Designing a helical minibinder against an MPN domain-containing protein

An arginine projects from one of the target's helices, in the middle of the site this binder covers. A second target helix lies alongside, offering a methionine and a phenylalanine next to charged residues. The target is an MPN domain-containing protein from Gammaproteobacteria, possibly just one domain of it, and the binder is a 90-residue minibinder with two helices. Nothing here was measured: all structures and outcomes are computed predictions.

Target sequence: MIIEIAENPGVYRVLSETVSADEILEAAREIMDSRFAKGACFNNPDVGRHYFKHKLGDKPHEVFAVVFLDSQHRMVAYEELFRGSLTAAQVHVREIAKRALFHNAAALILAHNHPSGCCTPSESDISTTMKIRDAMEMFSVKVIDHFVVGKVCYSMTENCDI

Starting binder: SQAEARRLIDRWLRLFGRVDPIEAKIEKVLAKIAAIRRRTAPGDPGAEREIAKLRREEQKLVNQAQPIMDEQWDVIDQYKALKARERAAQ

Folding the sequences together gives this model.
């Protein structure tokens, strides 16, 4: 079991003689969530890559997630979206628009995982991302990137896909 | 103009009111399919027939939503064209 020491924030104690890999991954995810709640910025692709690798990297099924950012690129919210229909890409555009307006977001970072480990975006993934960006532009909400999380974490922005 | 852009944004927003109820129905159909799969053995012929009926209902709802979603894409395209014309006029 891994806990944060109340007297020394940012310092953690291991209370058991051993920890499982799942315990380590969960603690890392909680540490990352805490740091972003304290105003850390998504100011380069490596920050987003590291964040989403830990949030989605070990999911056994496909999850689509969004980080909603304020005007200074600090996280306002993290949400995993329900995959409601066989036209999930179009559902994602509408749902993302609704959540961005709800959070009064200035920017978004998108991510989804491929349980296979393949990090290559499909043509549908790229097309959907462009549609989300085009819809959000009407509200001055910038789509910063879309990460595909597999064995590694692929950035569509770095690879000029968007 | 700013008035034209606002009309396009307002139209896009109003189309949510038409699509959202259809999507809610699709979500209910998918939930029914998931419930059947949880309570039956894989390959159960009765369950598969029921799921096939629900898949057809899903497709009918998707077909109803598609023209509305196509209209939303057309609004986005019109918005992009409007902004391009305004930039060229400056």
């Amino acid at each position: 079991m891994i806990i944060e020491i109340a007297e020394n924030p940012g310092v953690y104690r291991v209370l058991s003689e051993t920890v499982s890999a799942d315990e380590i991954l969960e603690a890392a995810r909680e540490i990352m969530d805490s740091r972003f709640a304290k105003g850390a910025c998504f100011n380069n692709p490596d920050v987003g890559r590291h964040y989403f690798k830990h949030k989605l990297g070990d999911k056994p099924h496909e999850v689509f997630a969004v980080v909603f950012l304020d005007s200074q690129h600090r996280m306002v919210a993290y949400e995993e979206l329900f995959r409601g229909s066989l036209t999930a890409a179009q559902v994602h555009v509408r749902e993302i628009a609704k959540r961005a307006l709800f959070h009064n977001a200035a920017a978004l970072i998108l991510a989804h995982n491929h349980p296979s480990g393949c990090c290559t975006p499909s043509e549908s993934d790229i097309s959907t991302t462009m549609k989300i960006r085009d819809a959000m532009e009407m509200f001055s909400v910038k789509v910063i990137d879309h990460f595909v999380v597999g064995k590694v974490c692929y950035s569509m922005t770095e690879n000029c896909d968007i | 103009s700013q008035a034209e852009a606002r009309r396009l944004i307002d139209r896009w927003l109003r189309l949510f009111g038409r699509v959202d109820p259809i999507e809610a129905k699709i979500e209910k159909v998918l939930a029914k399919i998931a419930a059947i799969r949880r309570r039956t053995a894989p390959g159960d012929p009765g369950a598969e027939r029921e799921i096939a009926k629900l898949r057809r209902e899903e497709q009918k709802l998707v077909n109803q939503a598609q023209p509305i979603m196509d209209e939303q894409w057309d609004v986005i395209d019109q918005y992009k064209a409007l902004k391009a014309r305004e930039r060229a006029a400056q």

The arginine is the target's R94. At the start, F16, V19 and E23 on the binder's first helix surround it, while I9, W12 and L13 meet a hydrophobic patch formed by target A97, M138 and F139. The binder's second helix runs past target Q90, V93, K131 and D134. Each design below is made from the best design so far and compared with it.

The F16N variant shows greatly improved predicted binding. The phenylalanine on the binder's first helix simply rests against target R94, whereas the asparagine hydrogen-bonds to it. Binder W12 also gains contact with R94, while binder L13 and I76 lose touch with target F139 and D134, respectively. A small polar side chain probably suits this spot because it gives the arginine a hydrogen-bond partner and leaves room around it. F16N is carried forward.

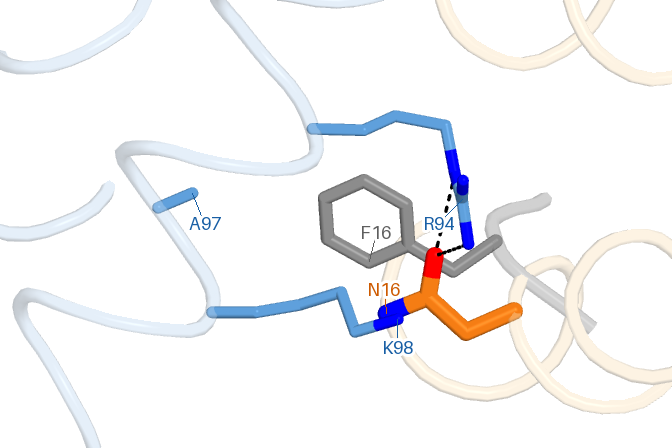
F16N beside target R94, A97 and K98, with the old side chain in gray, the new one in orange and target residues in blue. Throughout, dashed lines are the polar contacts of just the one model drawn; only those that persist from model to model count as bonds in the text.

When introduced into this binder, Q72E is predicted to impair binding severely. The glutamine on the second helix lies against target R94, and the glutamate only grazes it. An acid near an arginine looks attractive on paper, but no salt bridge forms. The weakened contact hardly explains so large a drop, and the binder keeps Q72 for this round.

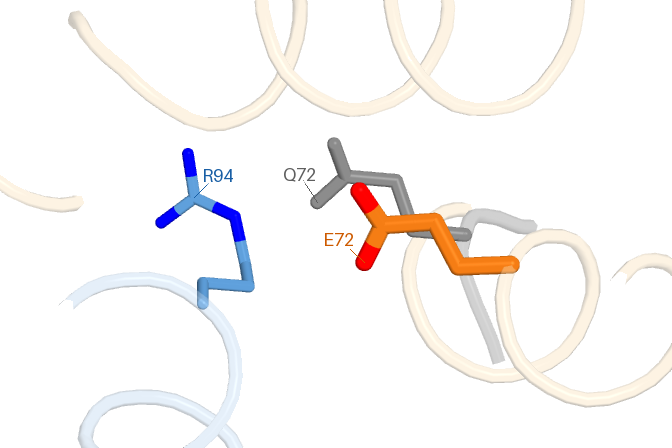
Q72E and target R94.

The sequence containing N16D, G46A and Y79F is expected to bind about as tightly as the best design so far. Binder D16 trades the hydrogen bond for salt bridges with target R94 and K98. F79, on the second helix, keeps the tyrosine's contact with target M138 and adds E137, while binder position 46 has no lasting contact either way. Binder W73 loses target V93. The new salt bridges bring no net gain in this combination, and none of the edits is kept.

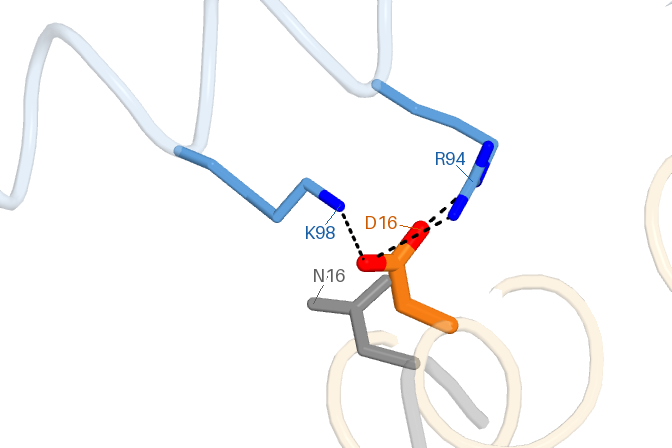
N16D with target R94 and K98.

The variant with Q66I, I76L and K80R shows reduced predicted binding, and it docks differently. Before the edits, these second-helix residues hold the site: Q66 hydrogen-bonds to target Q90, I76 touches target A135 and M138, and K80 forms a salt bridge with target D134. Afterwards, I66 sits against target D46 and H50, L76 lies on target L25, A28 and R29, and R80 ends up near the like charge of R29. Losing the original polar contacts may help dislodge the binder, but no single edit can be blamed. All are discarded.

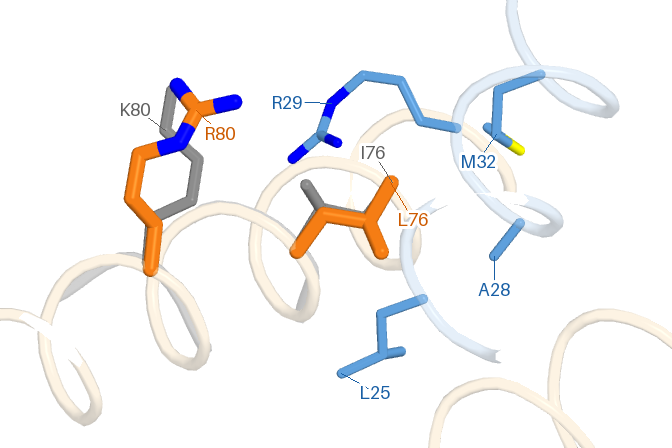
I76L and K80R near target L25, A28, R29 and M32, with the old binder laid onto the new pose.

Introduced together, V19R, E58M and Y79N are predicted to impair binding badly, leaving no reliable placement for the binder. V19 had been touching target R94, so an arginine there could bring two positive charges together. Methionine at binder position 58 cannot be expected to keep the glutamate's hydrogen bond to target S85, and asparagine at 79 offers target M138 much less surface than tyrosine. Any of these could contribute, and the set is dropped.

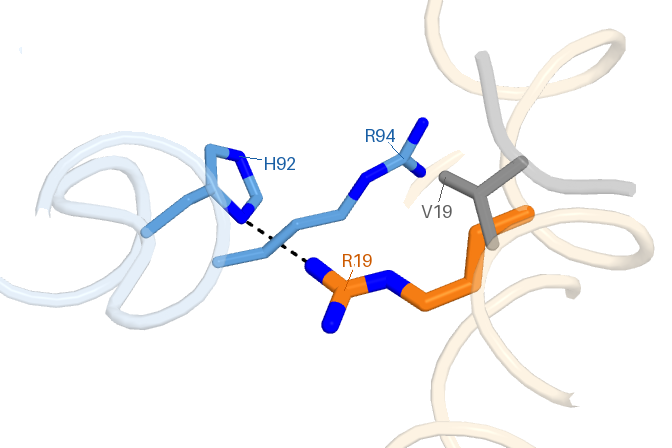
V19R with target H92 and R94.

The sequence containing L13E, E23Y and Q72H is expected to bind far more loosely, and its position on the target is uncertain. Beforehand, binder L13 just brushes target L101, E23 forms a salt bridge with target R94, and Q72 leans on the same arginine. The edits put a charge near hydrophobic surface and two rings near R94, which may crowd it, though their effects cannot be separated. The F16N design remains the best so far.

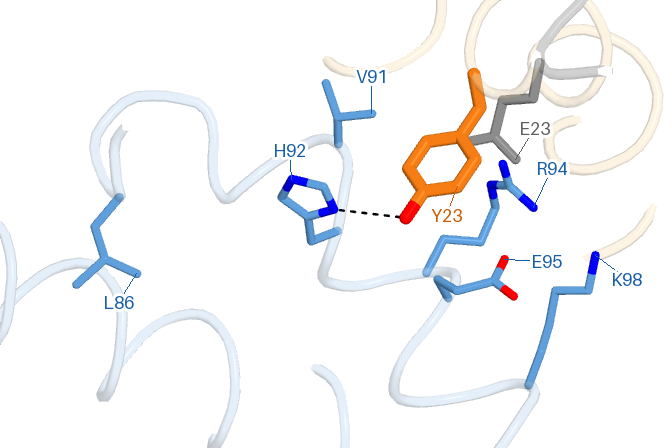
E23Y among target L86, V91, H92, R94, E95 and K98.

The variant with R14E, Q72E and W73F shows improved predicted binding. On the second helix, F73 keeps the tryptophan's contacts with target Q90, V93 and K131 and also reaches A89. E72 stays against target R94 this time, and binder position 14 makes no stable contact before or after. Elsewhere, binder L13 regains target F139, N16 adds a backbone hydrogen bond with R94, and I76 meets target K131.

The smaller ring may let the helices settle more closely, but W73F is not tested alone. Notice also that Q72E, so costly by itself, is part of a gain here, which suggests that its effect depends on the surrounding residues. All three edits are carried forward.

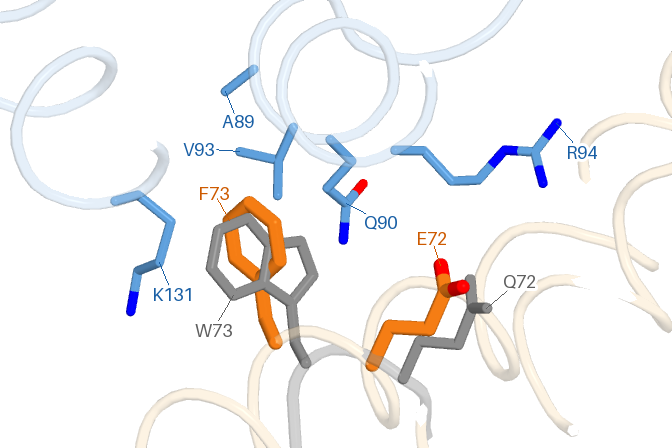
W73F and Q72E with target A89, Q90, V93, R94 and K131.

When introduced into this binder, D20G, I26V and Q66E are predicted to impair binding severely, and no dependable complex emerges. On the first helix, D20 had formed salt bridges with target R94 and K98, and I26 had touched L86 in a target loop. Q66 had its hydrogen bond to target Q90. Glycine removes the charge and tends to destabilize a helix, valine has less reach, and glutamate loses the amide's ability to donate a hydrogen bond. The blame could lie with any of them, and none is kept.

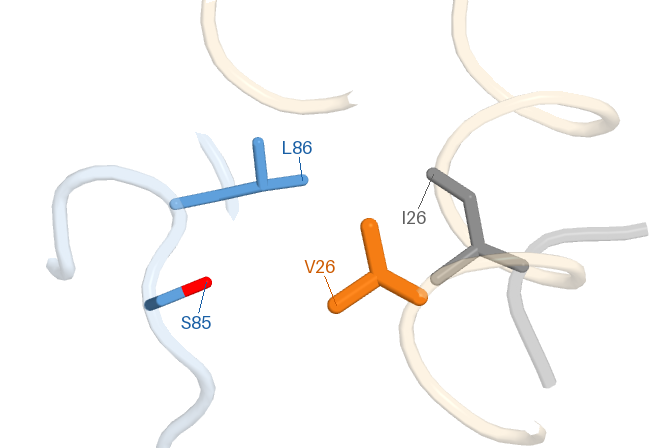
I26V next to target S85 and L86.

The sequence containing I76L alone is expected to bind much more loosely. The isoleucine touches target K131, D134 and A135. Leucine keeps D134 and A135 but exchanges K131 for M138. Contacts also disappear along the first helix, between binder I9 and target F139, binder N16 and target K98, and binder I26 and target L86. These isomers differ only in branching, so shape seems to matter here, perhaps by setting how the whole binder sits. I76 stays.

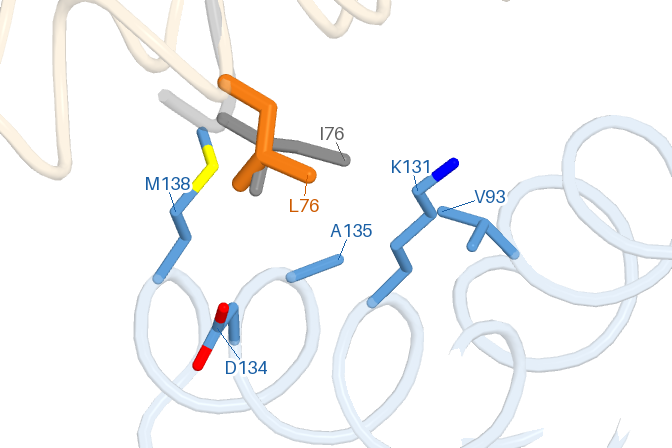
I76L with target V93, K131, D134, A135 and M138.

The variant with R6Q, W12F and M69L shows improved predicted binding. F12 covers target A97, M138 and F139 as the tryptophan did, and adds V93. L69, on the second helix, keeps target L86 and Q90 but gives up the methionine's contact with R94 and its backbone hydrogen bond with Q90. Binder position 6 has no persistent contact in either form. Binder N16 now lies against R94, binder A65 reaches L86, and binder E72 leaves R94. Compact hydrophobic side chains may fit this surface better, although the credit belongs to the group. This becomes the best design so far.

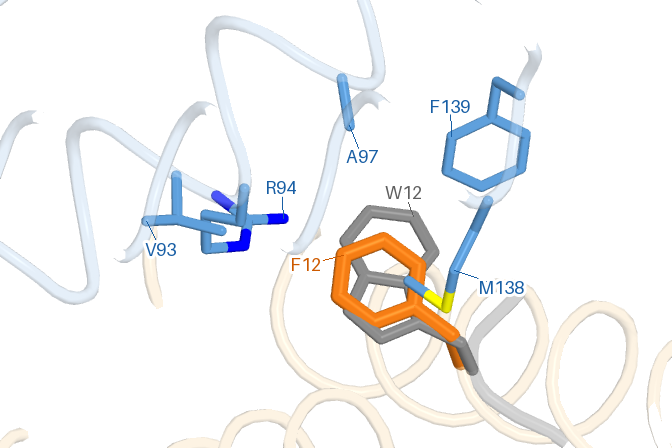
W12F with target V93, R94, A97, M138 and F139.

When introduced into this binder, V62I has essentially no effect on predicted binding. Both side chains, on the second helix, rest against target loop residues S85 and L86. There seems to be room for the extra carbon, but it finds no new partner. The valine is retained.

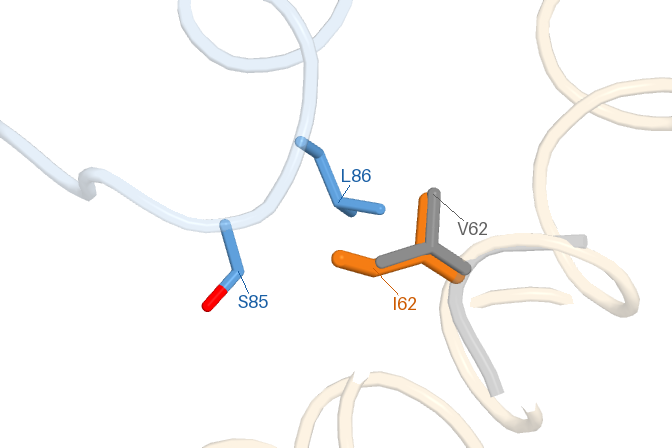
V62I beside target S85 and L86.

The sequence containing F12H is expected to bind far more loosely, with no trustworthy docking arrangement. The phenylalanine sits among target V93, A97, M138 and F139, all nonpolar. Histidine is also a flat ring, but its nitrogens need hydrogen-bond partners that those side chains do not readily supply. The position probably needs a hydrophobic ring, as both tryptophan and phenylalanine provide, and F12 stays.

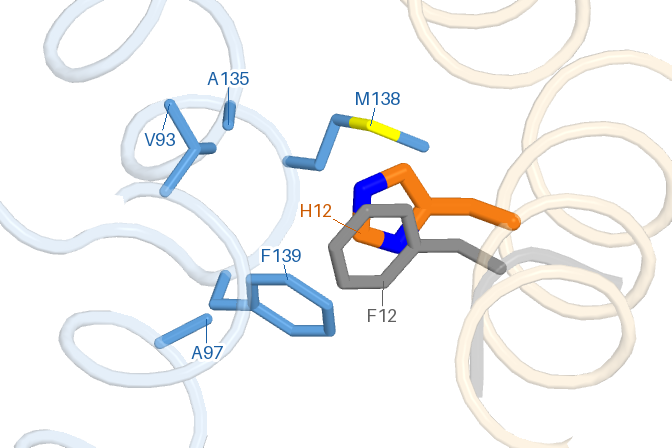
F12H with target V93, A97, A135, M138 and F139.

The I9F variant shows sharply reduced predicted binding, and the binder cannot be placed with confidence. I9, one helical turn from F12, touches target M138 and F139. Phenylalanine is hydrophobic too, so the likelier problem is that its larger, rigid ring does not fit beside those residues. The edit is dropped.

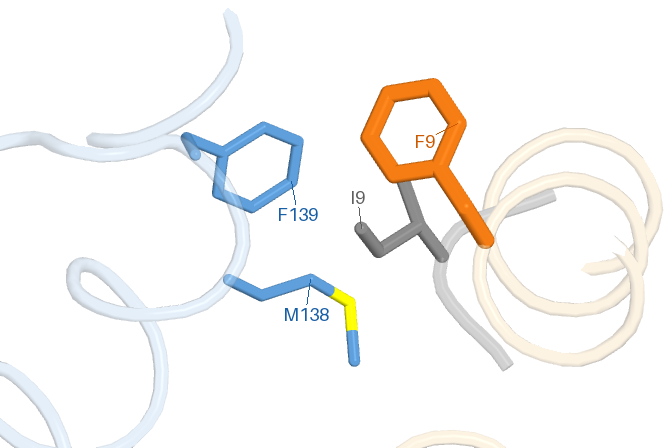
I9F beside target M138 and F139.

When introduced into this binder, E23M leaves predicted binding about the same. The glutamate forms a salt bridge with target R94 but also sits close to the negative charge of target E95. Methionine gives up both and nestles against target L86, V91 and R94. Meanwhile binder E27 comes near E95, binder E58 and V62 lose packing against target S85, and binder A65 loses L86. The gains and losses appear to cancel, and E23 is kept.

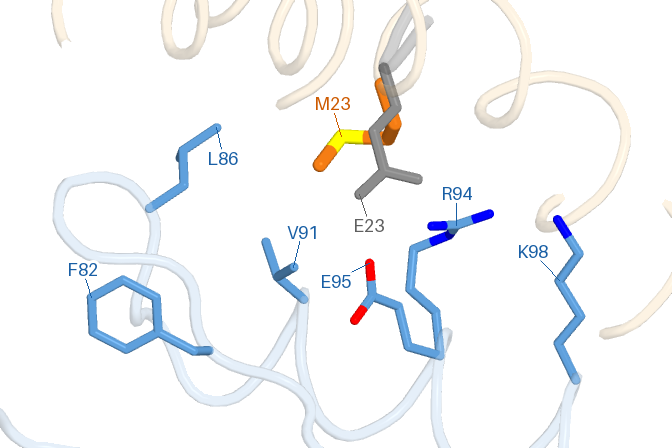
E23M among target F82, L86, V91, R94, E95 and K98.

The sequence containing D20Q, E23L and I76E is expected to bind much more loosely, and its placement is unreliable. The first two edits remove the acids that pair with target R94 and, in D20's case, K98. The third puts a negative charge where isoleucine touched target K131, A135 and the acidic D134. Since E23M is tolerated, losing the charge at 23 is unlikely to be the whole explanation. These edits are discarded.

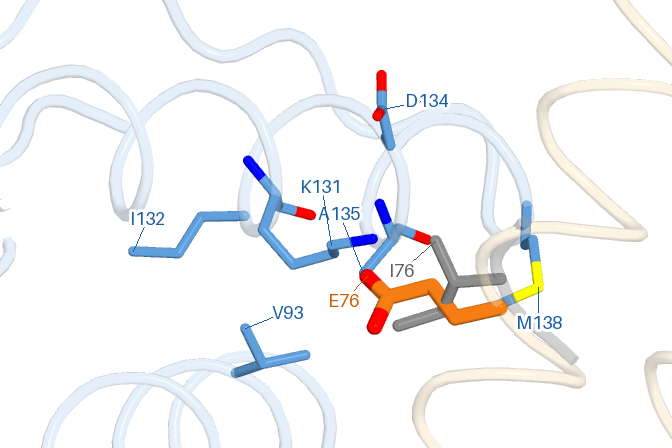
I76E with target V93, K131, I132, D134, A135 and M138, with the variant laid onto the earlier design's pose.

The variant with E58D, Q66N and Y79V shows greatly reduced predicted binding and moves to a different part of the target. Each edit shortens a second-helix side chain that had a partner: E58 hydrogen-bonded to target S85, Q66 to target Q90, and Y79 lay against target M138. In the new arrangement, D58 skims target N43, N66 hydrogen-bonds to target D46 and H50, and V79 meets target A21, I24 and L25. The shorter residues may fail to reach the original partners. None is carried forward.

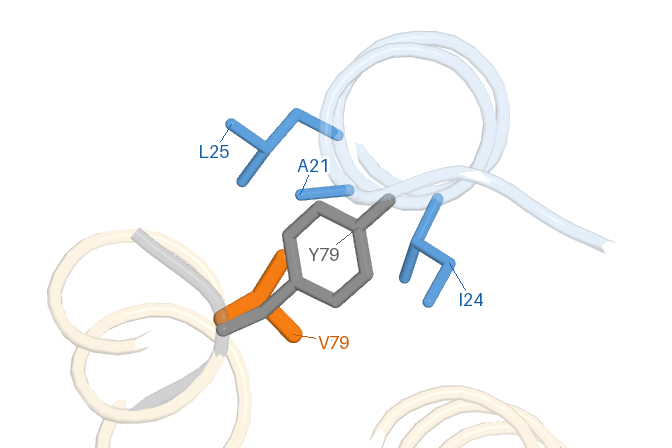
Y79V near target A21, I24 and L25, with the old binder laid onto the new pose.

The best design overall carries R6Q, W12F, R14E, F16N, M69L, Q72E and W73F. It is predicted to bind far better than the starting binder, and its interface is modelled with confidence.

Final binder: SQAEAQRLIDRFLELNGRVDPIEAKIEKVLAKIAAIRRRTAPGDPGAEREIAKLRREEQKLVNQAQPILDEEFDVIDQYKALKARERAAQ

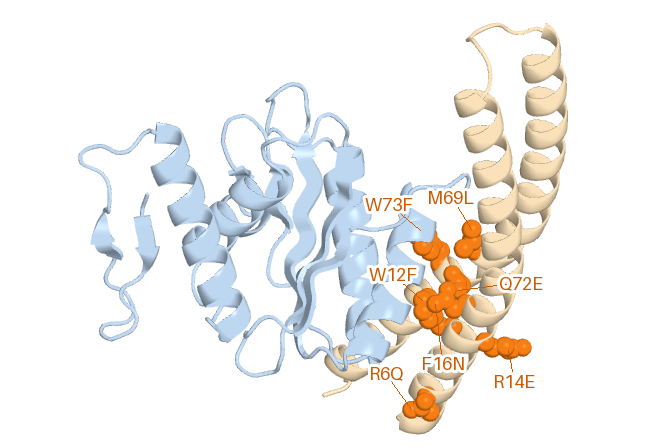
The final complex, with the target in pale blue, the binder in pale orange and the side chains that differ from the start as orange spheres.

The predictions favor a binder that gives target R94 polar partners. The clearest single gain comes from asparagine at binder position 16, which hydrogen-bonds to it. Binder D20 pairs with both R94 and K98, and position 23 accepts either glutamate for a salt bridge or methionine for hydrophobic contact. Against target V93, A97, M138 and F139, they favor closely fitted nonpolar side chains, with isoleucine at binder position 9 and phenylalanine at 12.

On the second helix, the favored design has isoleucine at 76 against target K131, D134 and A135, with L69 and F73 near target Q90, though those last two arrive only in groups of edits. It also keeps binder E58 and Q66 hydrogen-bonded to target S85 and Q90, Y79 against target M138, and D77 and K80 paired with target K131 and D134, none of them tested singly.

The predictions argue against a polar ring at binder position 12, a bulky ring at 9, leucine at 76, and Q72E without accompanying changes. Every combination that replaces D20 or Q66 also fares worse, so those contacts are best preserved until they are examined alone.